Q: The target is RNA polymerase, sigma-24 subunit, ECF subfamily, from Bacteroidota.

Target sequence: MIDHLKYEIAFNRNENAFHQLFVKVHSSLLKFCLIYINDKSLSEEIVSDVMLNLWLMEERLGEIENLKSYLFRSVKNRAINYLTNIRKFTEWDIDNISLVHSIDNYSPEFISIEKEYLKEVLKKIEALPPQCQLVFKLIREYGLSYKQVSEILDISPKTVDRHLQIAMQKLSEIFQHKRKK

Starting minibinder: SKSIEEMTIEELDEIIDSATASLIVKVGRLEKIGENEKAKEVKKVIRILNKHREQYKKTYKEKQ

Predicted complex (target, then binder):
Amino acid sequence: MIDHLKYEIAFNRNENAFHQLFVKVHSSLLKFCLIYINDKSLSEEIVSDVMLNLWLMEERLGEIENLKSYLFRSVKNRAINYLTNIRKFTEWDIDNISLVHSIDNYSPEFISIEKEYLKEVLKKIEALPPQCQLVFKLIREYGLSYKQVSEILDISPKTVDRHLQIAMQKLSEIFQHKRKK
Amino acid sequence: SKSIEEMTIEELDEIIDSATASLIVKVGRLEKIGENEKAKEVKKVIRILNKHREQYKKTYKEKQ
Repeated sequence: MIDHLKYEIAFNRNENAFHQLFVKVHSSLLKFCLIYINDKSLSEEIVSDVMLNLWLMEERLGEIENLKSYLFRSVKNRAINYLTNIRKFTEWDIDNISLVHSIDNYSPEFISIEKEYLKEVLKKIEALPPQCQLVFKLIREYGLSYKQVSEILDISPKTVDRHLQIAMQKLSEIFQHKRKK
Repeated sequence: SKSIEEMTIEELDEIIDSATASLIVKVGRLEKIGENEKAKEVKKVIRILNKHREQYKKTYKEKQ
């Protein structure tokens, strides 16, 4: 499906295909960007810029082999560039910048006992080291393969596996703690 | 696949409203610095998103 939309956008300039791709990936790209930049308005700007540039690539878009990996990598690279440029220009204002490491980007929610357990699990995930959290979200939440995650984050598949194992170990501690009582 | 056709109108509006609000700000910044040709390209994308949101809503209502 995504490869078909890519083809239609690149070679037929199909506006409806661009709209479909945009809405299909927007929420995932925005959530991913928020891990780096804990500011919804700035994260939306980055995601919208990535999608705008995708439209402007025209036929060159057809040369991209894995569009999903490209989009996530583009968001990551723009987010990192933003953080780097902020440090260059406004070092004394760095405290106002959301960073990758463990800054909380949750909204409070809630309601049932099942939601209370889910909330506890989500808190544990958000407390993971940043790379472990990124790998876990990309694989479990966004359904990406180890190879795709390796390409997006520029780490080996072995490192992807290690980060995922760390995340799963932390989650299993929740269940093992309950058993000891 | 089936993801776009299963989206509710509320979910679609949240996405397009958030994106177009950001792109409208970008148009204003580009025009302020004299980048009028780039601003026209951004306006085209805003139009695409709004037009096809309305087409999606028409199709969604016909299936109700």

A: All structures and binding effects described here are computed predictions, not measurements.

Q: What does A19T do in the binder's first helix?

A: The design is predicted to bind much more weakly. Threonine rests against target Phe22 just as alanine does, while contacts shift elsewhere: binder Ile4, for instance, leaves target Val23. The branched side chain may be too bulky for this spot.

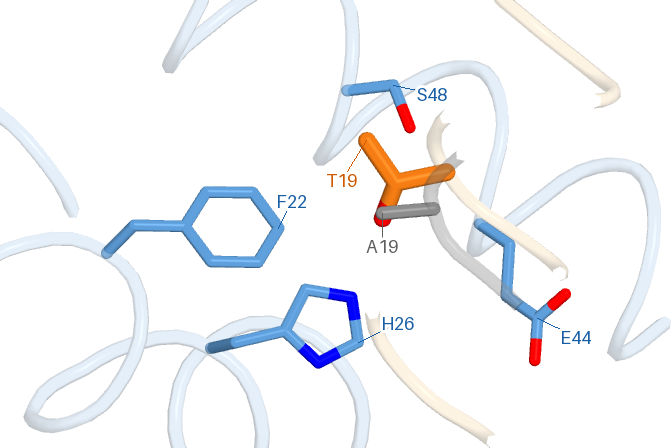
A19T beside target Phe22, His26, Glu44 and Ser48, with the old side chain gray, the new one orange and target residues blue. The close-ups each come from a single predicted structure, whose polar contacts are dashed; only those that persist from model to model count as bonds in the text.

Q: What about I48M+R53E, in the second helix?

A: The pair is predicted to be very harmful. In the baseline, binder Ile48 lies against target Glu15 and Trp55, while binder Arg53 only grazes target His19. The new design has no reliable pose, so neither substitution can be singled out.

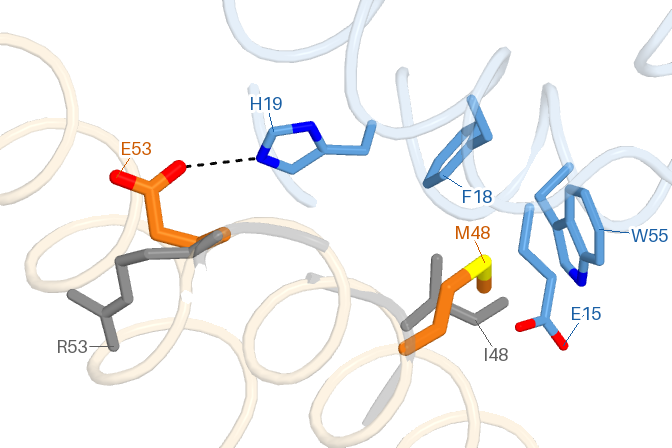
I48M+R53E with target Glu15, Phe18, His19 and Trp55.

Q: How does S1D+K61R fare?

A: It is predicted to bind more tightly and becomes the baseline. In the binder's opening loop, Ser1 has no stable partner, whereas Asp1 hydrogen-bonds to target Ser28 and forms a salt bridge with target Lys68. The backbones of binder Lys2 and target Lys24 also gain a hydrogen bond. Position 61 makes no lasting contact either way, so the new carboxylate is the likelier contributor, though it is not tested alone.

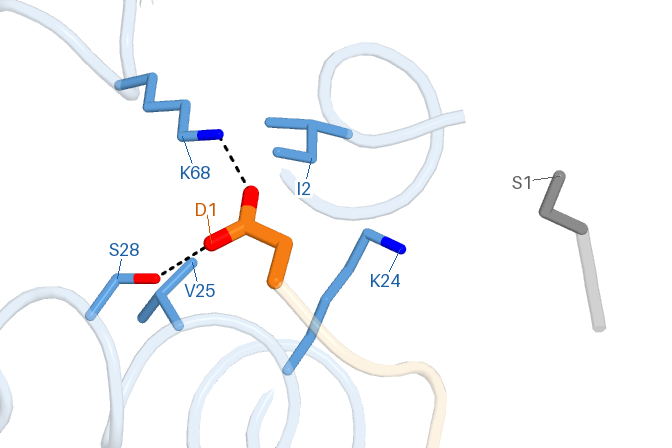
S1D near target Lys24, Ser28 and Lys68, with the old binder overlaid on the new pose.

Q: And K26Y, in the first helix?

A: Much weaker binding is predicted. Binder Lys26 pairs its charge with target Asp49 and leans on target Leu52. With tyrosine, no dependable pose emerges, plausibly because a bulky neutral ring cannot replace that salt bridge.

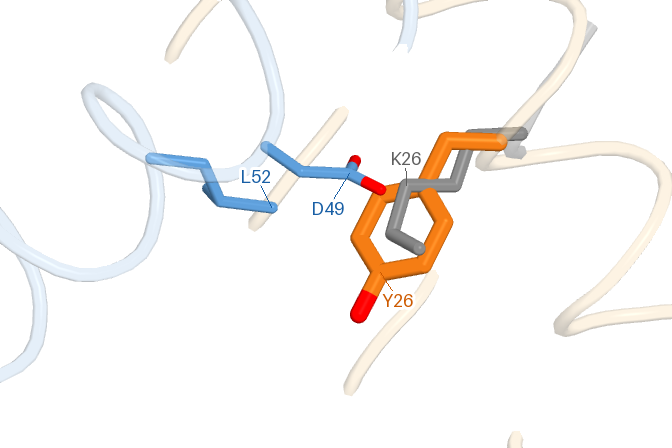
K26Y overlaid on the earlier pose, beside target Asp49 and Leu52.

Q: What happens with I48N+H52Y?

A: This design is predicted to bind far more weakly. Binder Ile48 normally meets target Glu15 and Trp55, and binder His52 meets target Glu15, Asn16 and His19. The binder now sits differently, and neither replacement holds a contact. Lost hydrophobic surface, a larger ring, or both could be responsible.

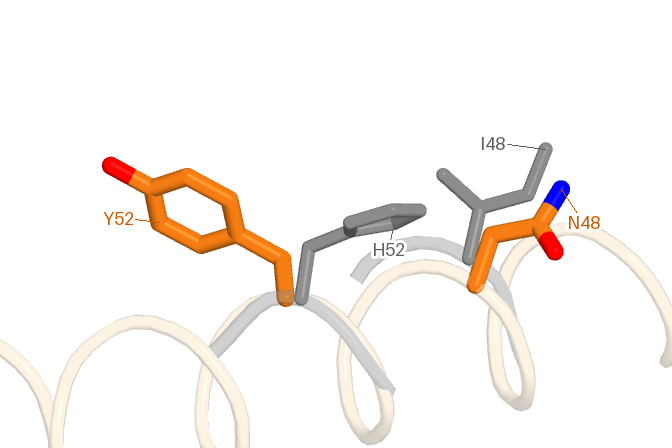
I48N+H52Y, with the old binder overlaid on the new pose.

Q: What is the effect of D1S+I16L?

A: It is predicted to be strongly harmful. Restoring serine removes the links to target Ser28 and Lys68, and the loop loses its backbone bond to target Lys24. Binder Leu16, like isoleucine, merely brushes target His19 and Val23. This fits an anchoring role for Asp1, although the leucine may contribute to the loss.

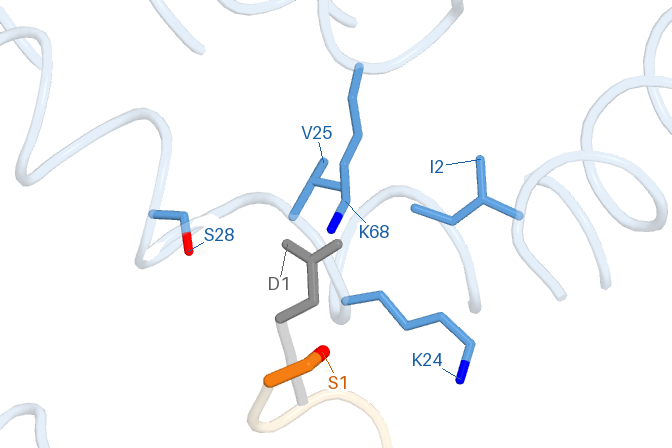
D1S with target Lys24, Ser28 and Lys68.

Q: How about D1K+K26R?

A: The prediction is much weaker binding. Binder Lys1 loses aspartate's contacts with target Ser28 and Lys68, and the latter may repel it. Binder Arg26 keeps the salt bridge to target Asp49 but not the packing against target Leu52. Either substitution could matter.

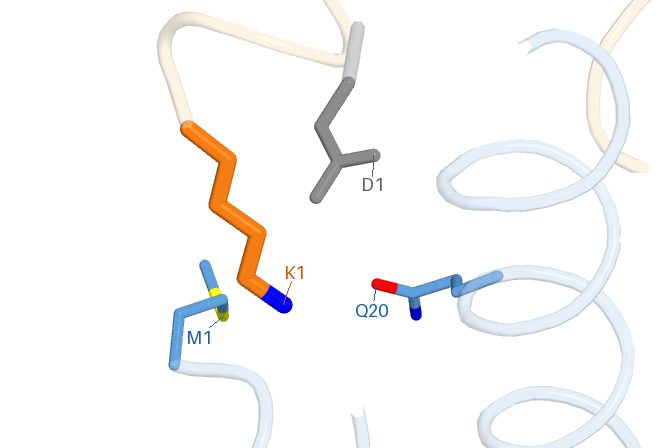
D1K near target Met1 and Gln20, with the old binder overlaid on the new pose.

Q: Where does K2E+I16E lead?

A: It is predicted to bind more weakly. Binder Glu16 gains a hydrogen bond to target His19, which isoleucine hardly reaches. However, Glu2 lacks Lys2's backbone bond to target Lys24, and binder Asp1 loses both partners. The loosened loop seems to outweigh the new bond.

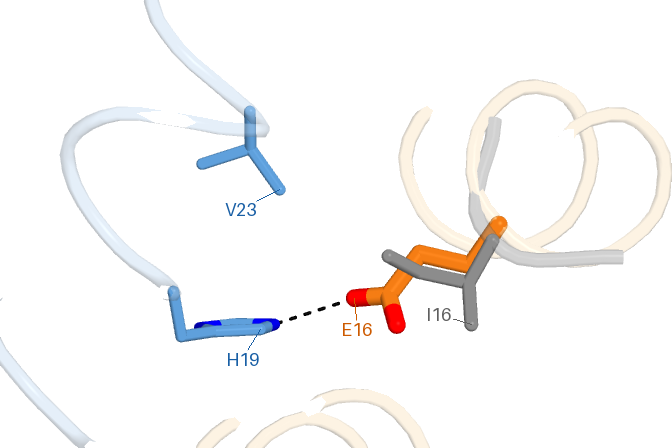
I16E with target His19 and Val23.

Q: What comes of S18D+R29A, both in the first helix?

A: Together they are predicted to be very harmful. Binder Ser18 hydrogen-bonds to target Glu44; aspartate instead puts a negative charge beside that glutamate, although it gains a salt bridge to target Lys40. Alanine removes binder Arg29's salt bridge to target Glu45. Both substitutions look poorly suited to this acidic patch.

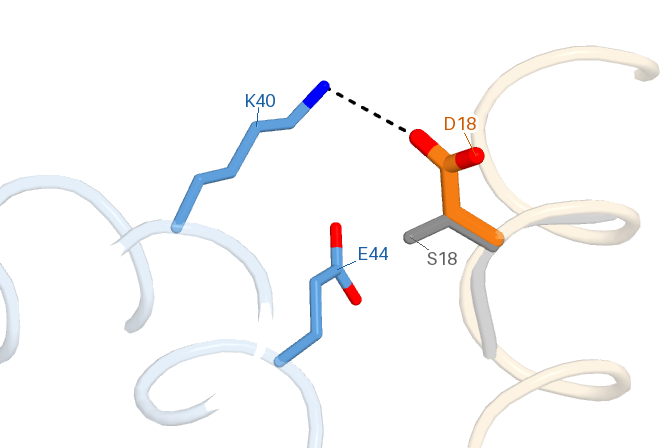
S18D with target Lys40 and Glu44.

Q: And V45A, in the second helix?

A: This substitution alone is predicted to weaken binding greatly. Binder Val45 nestles among target Phe18, Leu52 and Trp55, whereas alanine only skims the first two, probably leaving the hydrophobic patch underfilled. The loop's hydrogen bonds to target Lys24 also disappear.

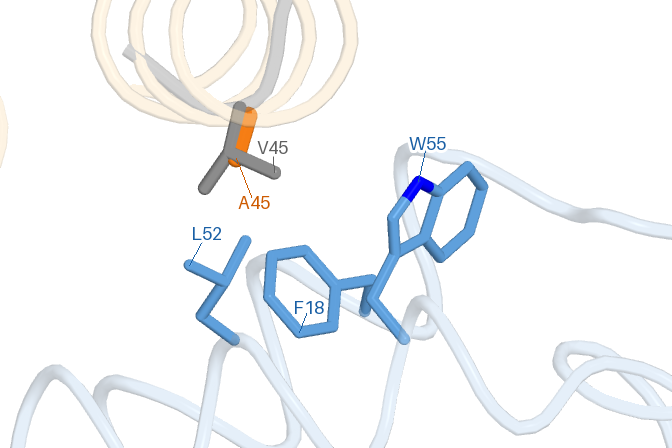
V45A with target Phe18, Leu52 and Trp55.

Q: How does L12M+R29T compare with the baseline?

A: Weaker binding is predicted. Binder Met12 keeps leucine's contact with target Val23 and also reaches target His19, but Thr29 loses arginine's salt bridge to target Glu45. The added packing may not make up for the missing charge pair.

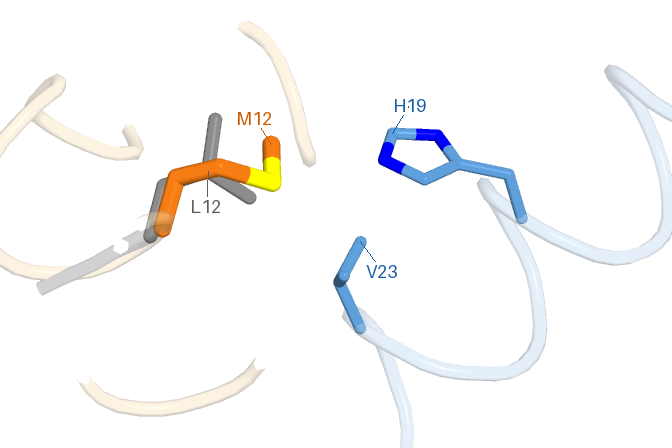
L12M with target His19 and Val23.

Q: What does K44E do?

A: It is predicted to be helpful and joins the baseline. Lys44, in the binder's second helix, has no consistent partner, while the new glutamate sits near target Glu15. Like charges would ordinarily repel, so the contacts do not explain the gain.

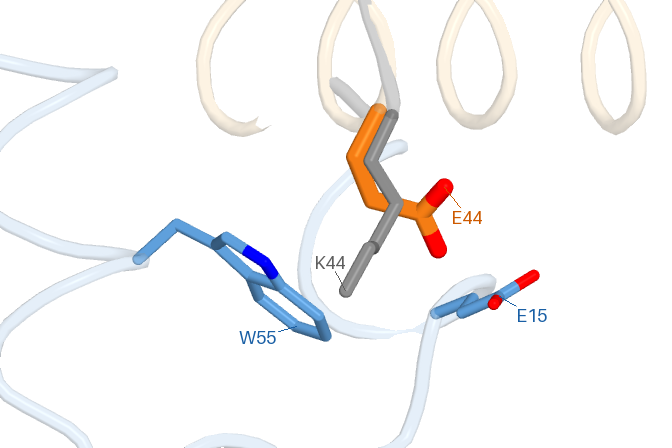
K44E with target Glu15 and Trp55.

Q: What about S18R+I48R?

A: The design is predicted to bind far more weakly. It has no trustworthy pose to compare with the baseline, where binder Ser18 bonds to target Glu44 and binder Ile48 touches target Glu15 and Trp55. Arginine might seem a match for either glutamate, but may be too large at one or both sites.

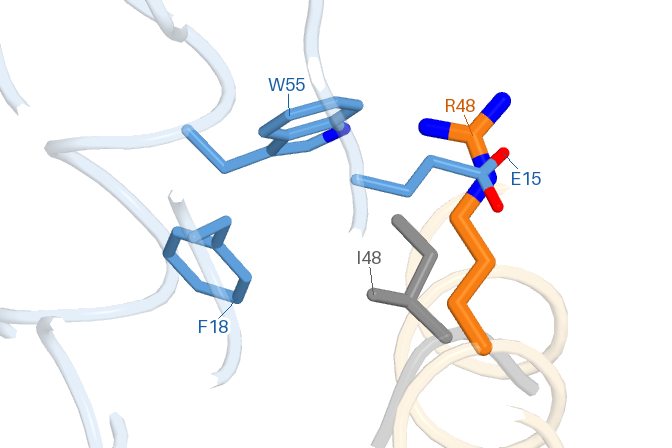
I48R overlaid on the earlier pose, beside target Glu15, Phe18 and Trp55.

Q: How does K26N turn out?

A: It is predicted to be highly harmful, and the binder cannot be placed with confidence. Short, neutral asparagine is unlikely to reproduce lysine's contacts with target Asp49 and Leu52. Taken with tyrosine, this suggests a need for positive charge and reach.

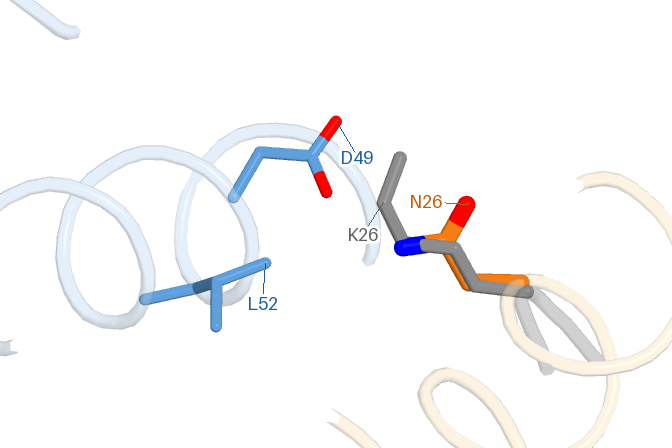
K26N overlaid on the earlier pose, beside target Asp49 and Leu52.

Q: And S22A, in the first helix?

A: It is predicted to bind more weakly. Binder Ser22 lightly touches target Glu44, Glu45 and Ser48, while alanine settles against the two glutamates. A hydroxyl may suit these polar surroundings better, but no lost contact accounts for the result.

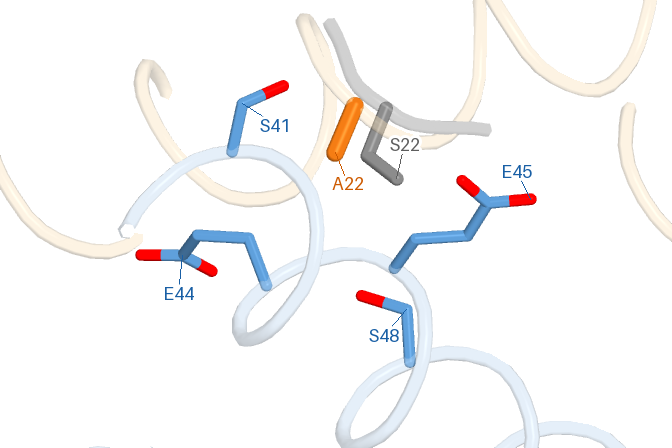
S22A with target Ser41, Glu44, Glu45 and Ser48.

Q: Which design is best overall?

A: The one carrying S1D+K44E+K61R, which has a confidently modelled interface and is predicted to bind much more tightly than the start.

Its sequence: DKSIEEMTIEELDEIIDSATASLIVKVGRLEKIGENEKAKEVKEVIRILNKHREQYKKTYREKQ

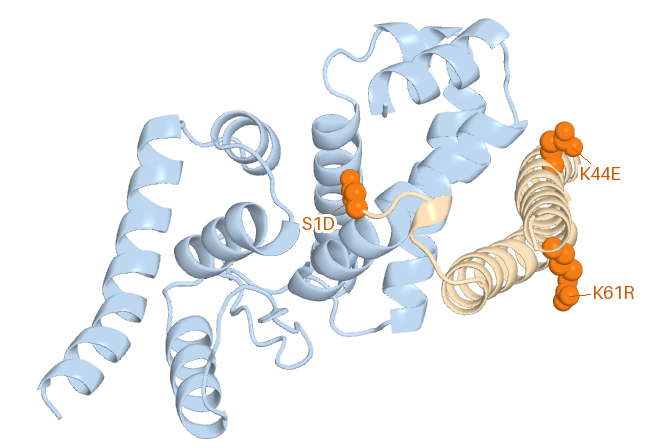
The final complex, with the target pale blue, the binder pale orange and side chains that differ from the start as orange spheres.

Q: What does this target want from a binder?

A: The predictions favor hydrophobic packing from binder Val45 and Ile48 around target Trp55, a small Ala19 against target Phe22, and His52 beside target Glu15 and His19. Binder Ser18, Lys26 and Arg29 offer a hydroxyl and positive charges to target Glu44, Asp49 and Glu45, respectively. An acidic residue at binder position 1 appears to tether the loop to target Ser28 and Lys68. Serine at binder position 22 and glutamate at 44 are preferred for less clear reasons.

The predictions argue against shrinking binder Val45, enlarging Ala19 or neutralizing Lys26. Less certainly, since the evidence comes from paired substitutions, they also discourage replacing binder Asp1, Ser18, Arg29, Ile48 or His52.